The target is an mRNA interferase from Ignavibacteria.

Target sequence: MSSSKIYPKQCEIWKINLDPTLGSEMKKTRPVIIISNSIVNKSSLRIVVPLTGYKPDDDQWDWKIKITPDNINGLTKDSVVDALNIRSVSLDRFQQKLGVISVDKLLEIQNAVTMIIEEI

Starting binder: DDLLDLYDDEDIDELSEEQFQAVSRSKRFKRFAAMFPNEEQAHAVAAVAFIVYRRAYQQLKAAGKEGTPEFDRTRRKYKYYQLFALYFLQRLEQ

The two are predicted to dock like this:
């Protein structure tokens, strides 16, 4: 409620609460990357992709994008984005900014999302 | 296509009641929506597709490619995904 002053924006990585109600509130946080642009961000929603730990098998899928820790993204281990896990989430779930990704990575992820919906 | 006849080439930020109902009945929309298990994911994909194809449309326009088949295809994709993204946004904010 009193957190209405946040404005998660494109390229930012945030911890968000994905599972608020099954008796383990606040413990179910996950880093996500914000993909949506300023036009979409006028709403109460953000379009995000969750980050998970990278595994070598992820490399076989063109819609999985590896994110390596760097000086600006705040990550501590090799991570992966799976474009199939993209979703809209409410601003109410947002907790803490961790860092940002590069524009080049944003473009890779956005293009991976369109692979899901395009046919040969 | 029938959906694109409902508005000008300018960007819109909401659907009228007429546009909302037309999108809901469209075969193209129904095929798109059926790809996803829920409206949150469908919205996210449509909105990102809108972003990607709008960028491509603007780049082609700036490069003087209006009137080419590539421009026309890109313009259609950008407009369809704009309609789909707005449809789901309005559903999710209810």

All structures and binding changes here come from computational prediction, and none has been measured.

## Mutant 1: positions 35, 51 and 55

M35I+I51H+R55Y is predicted to be harmful. In the starting binder, M35 on helix 2 touches target I117, while on helix 3, I51 lies against target S36 and N37 and R55 hydrogen-bonds to target Q110. The mutant cannot be placed reliably on the target, and no single mutation can be blamed. The starting design remains the parent.

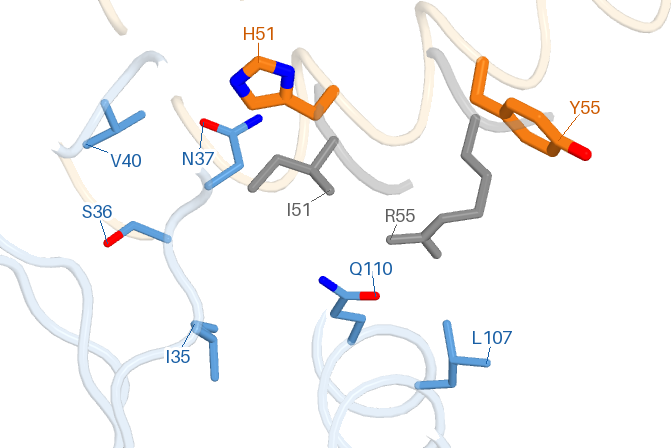
I51H and R55Y near target S36, N37 and Q110, with old side chains gray, new ones orange and target residues blue. In every panel, a dashed line is a polar contact in that particular model; the description keeps to bonds found in a majority of the models.

## Mutant 2: position 44

With A44Y, computed binding goes down sharply. The small alanine on helix 3 nestles against target I47, I86 and R87. A tyrosine ring probably cannot fit without pushing the helix away, which would explain why no dependable binding geometry emerges.

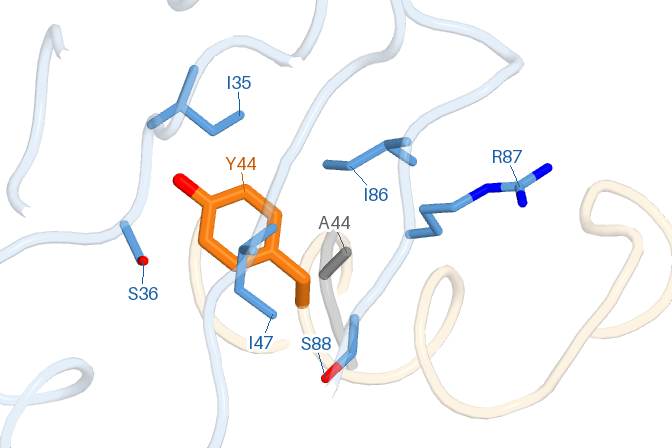
A44Y among target I47, I86, R87 and S88.

## Mutant 3: position 40

E40A is predicted to be helpful and becomes the parent. The glutamate's backbone hydrogen bond to target S88 disappears, and alanine only grazes target R87 and S88. Further along helix 3, however, A47 and I51 now meet target V40, and R54 reaches target I39. The helix may be settling more closely against this hydrophobic patch.

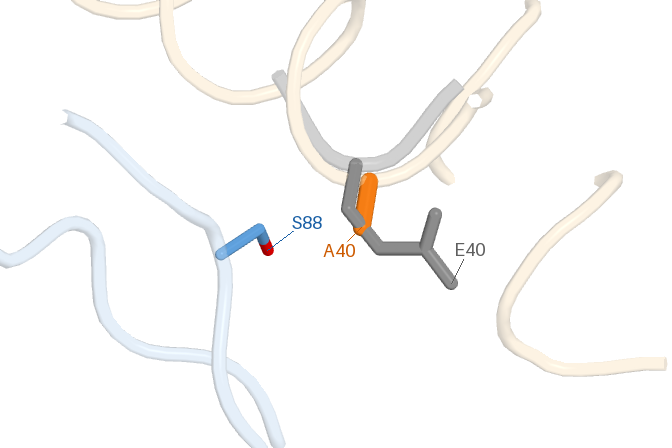
E40A beside target S88.

## Mutant 4: positions 40 and 81

Computed binding goes up with A40V+Y81F, and both are carried forward. Valine rests against target R87 and S88 and restores a backbone hydrogen bond to S88, while binder V45 regains target V113. On helix 4, F81 keeps the contact with target I117 without a hydroxyl, which plausibly suits that nonpolar neighbor. Either mutation could supply the gain.

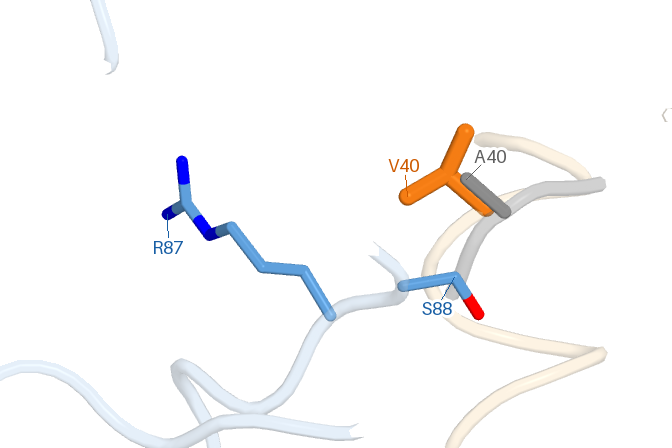
A40V next to target R87 and S88.

## Mutant 5: position 53

Y53Q is predicted to be harmful, so tyrosine stays. In the parent it only brushes target T114 and E118. Glutamine makes no lasting contact, and binder V48 loses target I47. The ring may help position helix 3, though its sparse contacts explain little.

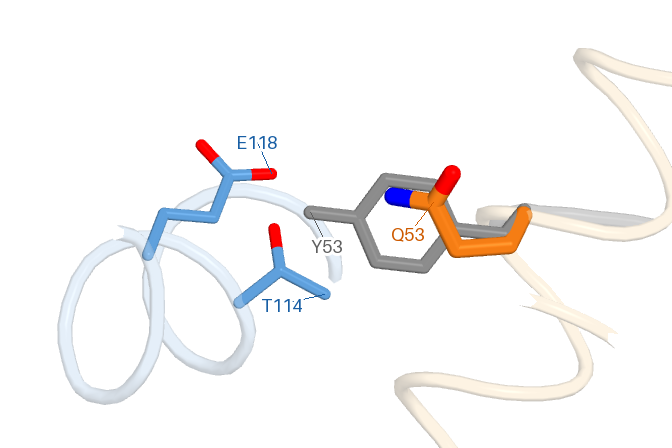
Y53Q with target T114 and E118.

## Mutant 6: positions 51 and 93

I51L+E93D sends computed binding down and is dropped. I51 spans target S36, N37 and V40, whereas leucine retains only N37. D93 on helix 4 gains hydrogen bonds to target S44, but binder A47 loses target V40, and binder V40 loses both target R87 and its bond to target S88. The new polar contacts apparently cannot offset a less snug helix 3.

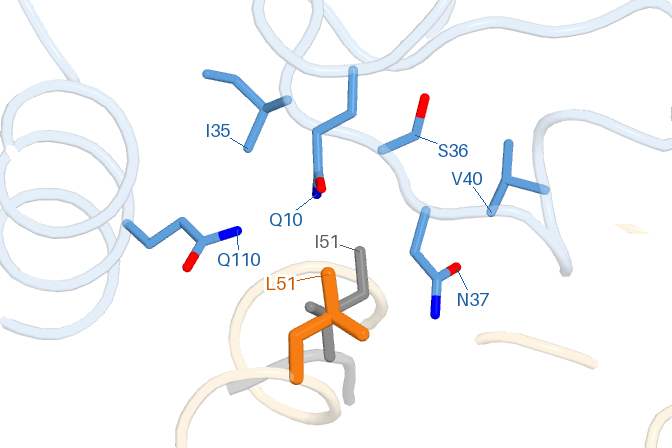
I51L near target S36, N37 and V40.

## Mutant 7: positions 45 and 47

V45A+A47D is predicted to be very harmful, leaving no trustworthy model of the complex. In the parent, V45 covers target V113 and I117, and A47 sits against target V40 and I47. Shrinking one hydrophobic contact and pressing a charge into another could both be costly.

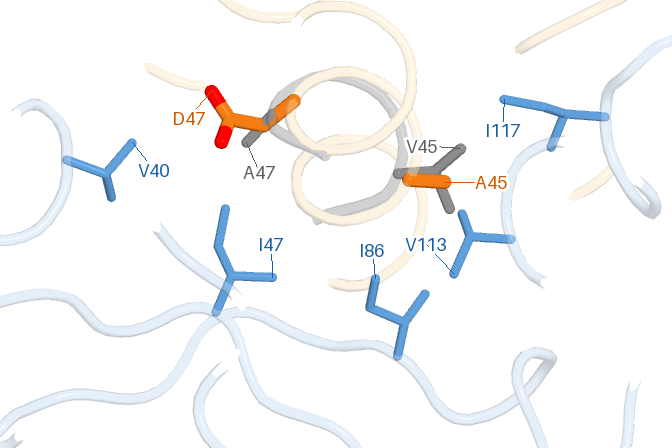
V45A and A47D with target V40, I47, V113 and I117.

## Mutant 8: positions 41, 54 and 77

Computed binding falls steeply for Q41L+R54L+K77M. The parent's Q41 hydrogen-bonds to the backbone of target L84, which a leucine side chain cannot do. R54 leans on target I39, and K77 skims target E118 and I120. The lost hydrogen bond is one plausible cause, but the mutant's placement is uncertain and the effects cannot be separated.

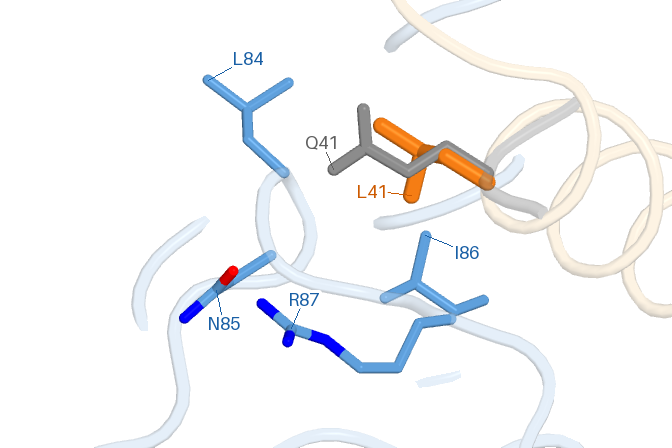
Q41L, overlaid on the parent's pose, near target L84, N85, I86 and R87.

## Mutant 9: positions 31, 40 and 83

R31K+V40Q+L83A is predicted to be helpful, giving a new parent. K31 on helix 2 reaches target I120, where arginine had no stable contact. Q40 gives up valine's packing but keeps a backbone hydrogen bond to target S88, and position 83 stays off the interface. Binder M35 and F36 also gain target I116, and F81 gains target I120. Better coverage of the target's hydrophobic C-terminal end may explain the joint benefit.

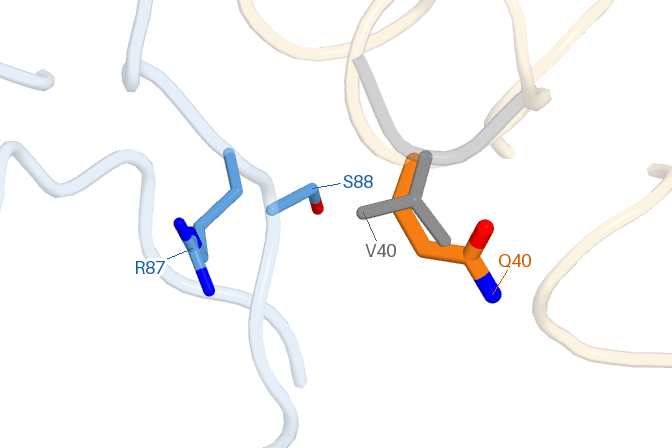
V40Q beside target R87 and S88.

## Mutant 10: positions 44 and 47

With A44L+A47M, computed binding goes far down. Both binder alanines touch target I47, with A44 also against target I86, R87 and S88, and A47 against target V40. The larger pair yields no reliable bound arrangement. As with A44Y, space seems to be the limit, even for hydrophobic replacements.

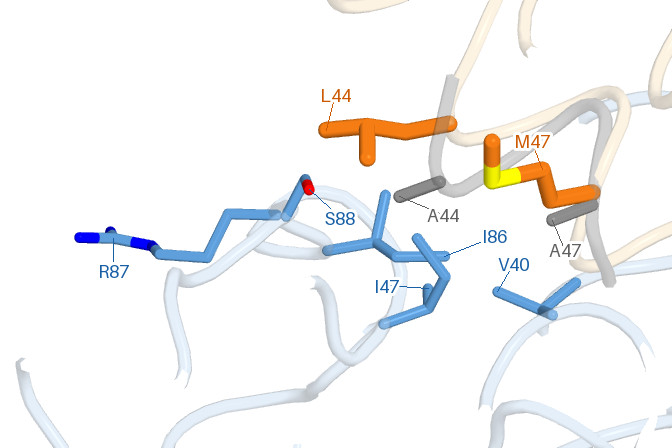
A44L and A47M among target V40, I47, I86 and R87.

## Mutant 11: position 90

Q90Y is predicted to be harmless, leaving binding about the same. Neither side chain at this helix 4 position holds a contact with the target, which fits the neutral result. The parent keeps Q90.

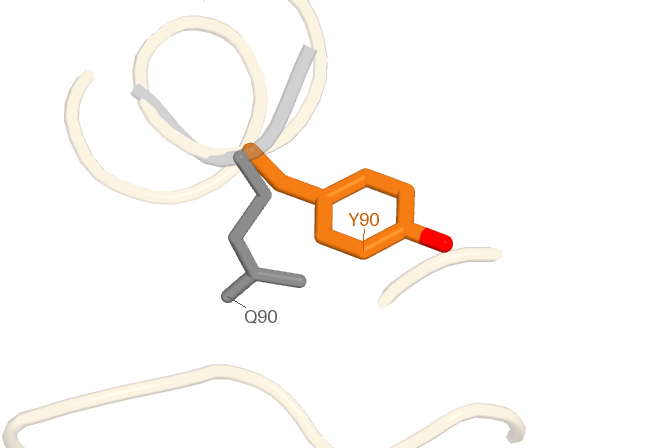
Q90Y, with no target residue near enough to draw.

## Mutant 12: positions 36, 38 and 43

F36M+N38D+H43Y raises computed binding, and all three pass into the parent. Y43 loses histidine's hydrogen bond to target S88 but spreads across target I47 as well as L45 and S88. Binder Q40 adds hydrogen bonds to target S88, and Q41 bonds to the backbone of target I86.

In the binder's loop, M36 touches target I116 more lightly than phenylalanine does, and position 38 remains out of contact. Binder V45 loses target V113. The gains early in helix 3 probably outweigh these losses, although no mutation is tested alone.

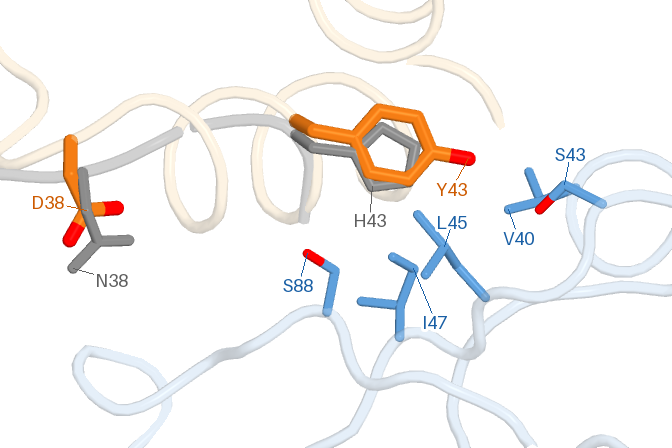
H43Y and N38D with target L45, I47 and S88.

## Mutant 13: position 50

F50L is predicted to be harmful. The ring on helix 3 covers target I39 and V40, which the shorter leucine seems unable to reach. Binder V48 also loses target I47 and R54 loses target I39, suggesting that F50 steadies neighboring contacts.

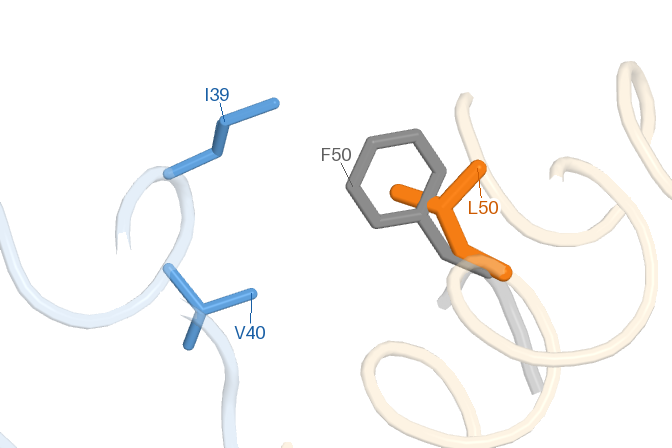
F50L beside target I39 and V40.

## Mutant 14: positions 32 and 93

Computed binding goes down with F32M+E93R. Methionine on helix 2 retains the ring's partners, target I117 and I120, and position 93 only grazes target S43 either way. Binder Q40 loses a hydrogen bond to target S88, but contacts at the mutated sites do not explain the decline.

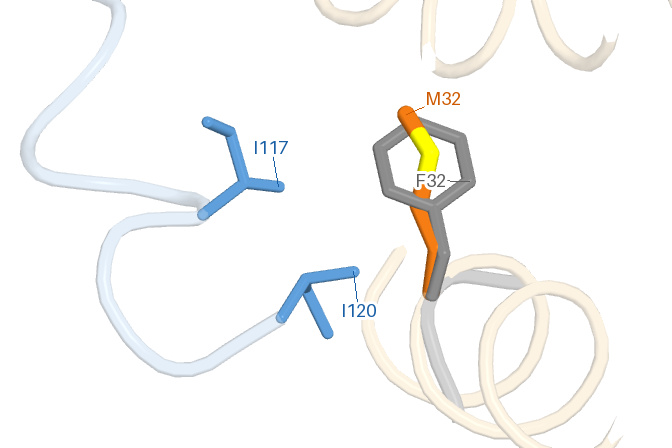
F32M next to target I117 and I120.

## Mutant 15: positions 31, 40 and 54

K31V+Q40Y+R54W is predicted to be severely harmful. V31 lets go of target I120, and W54 of target I39. Y40 keeps its backbone bond to target S88 but lacks glutamine's additional hydrogen bonds. Binder Q41, A47 and F50 also lose packing. A new bond from K77 to the backbone of target I120 seems too little to offset such widespread losses.

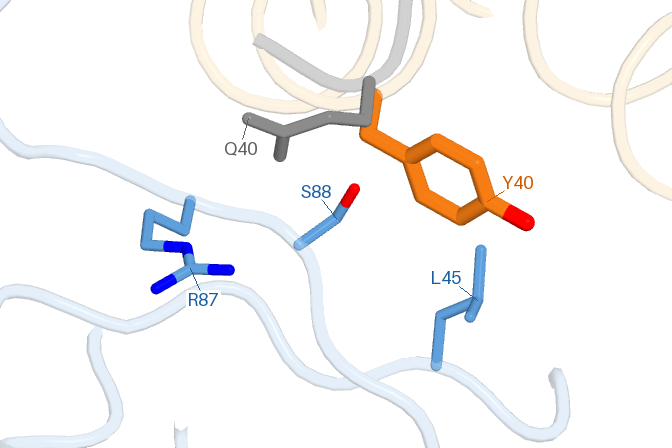
Q40Y near target L45, R87 and S88.

## Mutant 16: positions 28, 44 and 81

For R28F+A44E+F81L, computed binding drops a long way. E44 hydrogen-bonds to target S88 but leaves target I47, while binder Q40 loses its backbone bond to that serine and Q41 separates from target I86. Neither F28 nor L81 retains contact with target I120. New contacts appear, including a salt bridge from binder D13 to target K42, but crowding at position 44 may again be disrupting the fit.

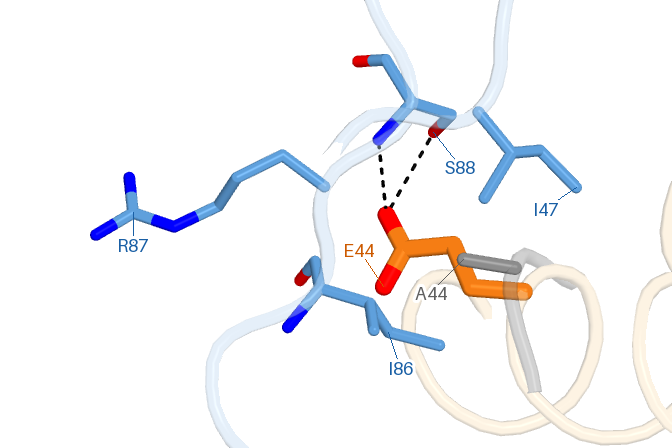
A44E among target I47, I86, R87 and S88.

## Mutant 17: positions 43, 50 and 81

Y43H+F50M+F81Y is predicted to be very harmful, so the parent stands. H43 recovers a hydrogen bond to target S88 but loses target L45. M50 leaves target I39 and scarcely reaches target V40, and Y81 keeps target I117 without I120. Binder Q40, Q41 and A47 lose contacts too. Reduced hydrophobic coverage at several sites probably adds up.

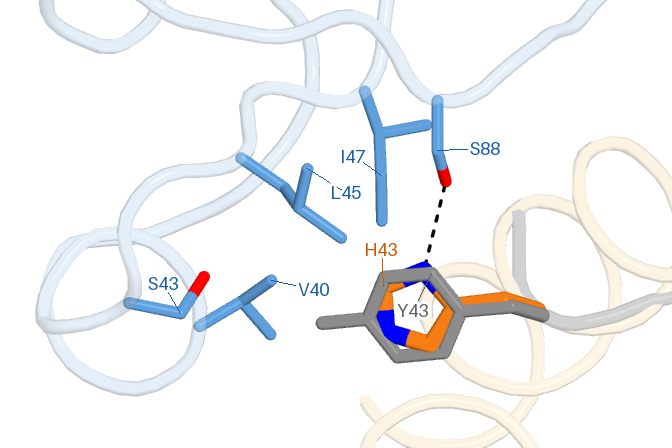
Y43H with target L45, I47 and S88.

## What the target favors

The best design is mutant 12, whose predicted binding is far better than the starting binder's and whose interface is modelled with confidence. Relative to the start, it carries R31K+F36M+N38D+E40Q+H43Y+Y81F+L83A.

Final binder: DDLLDLYDDEDIDELSEEQFQAVSRSKRFKKFAAMMPDEQQAYAVAAVAFIVYRRAYQQLKAAGKEGTPEFDRTRRKYKYFQAFALYFLQRLEQ

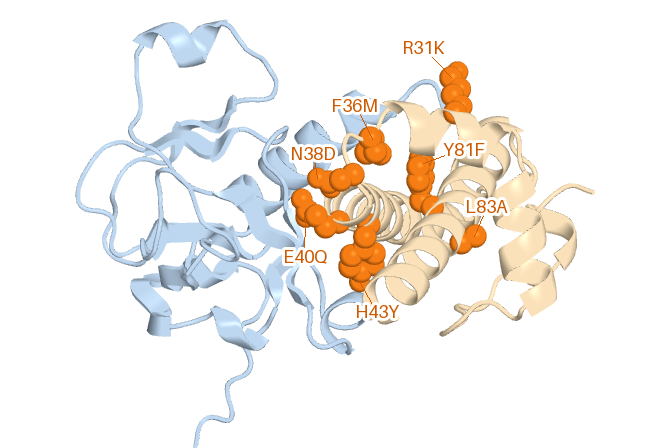
The final complex, with the target pale blue, the binder pale orange and side chains that differ from the start as orange spheres.

The predictions favor an interface built on binder helix 3, with a small, nonpolar center. Alanines at 44 and 47 fit closely against target I47. Around them, V45, V48 and V52 meet the target helix running from Q110 to I117, and I51 fits against target S36, N37 and V40. Aromatic rings suit the flanks, with Y43 over target L45 and I47, and F50 over target I39 and V40.

Polar side chains are favored where they have partners. Binder Q40 and Q41 hydrogen-bond along target L84, I86 and S88. Further along the helix, R55 bonds to target Q110 and R54 lies against target I39. From helices 2 and 4, K31, F32, M35 and F81 supply long or aromatic side chains to cover target I116, I117 and I120.

The predictions argue most directly against bulk at binder position 44 and against giving up the rings at 50 and 53, and they prefer alanine to glutamate at 40. Combined mutants also caution against charge or bulk at 47, shrinking V45, and replacing Q41, I51 or R54. Extra hydrogen bonds or salt bridges bring no net predicted benefit in mutants that also loosen the fit of helix 3.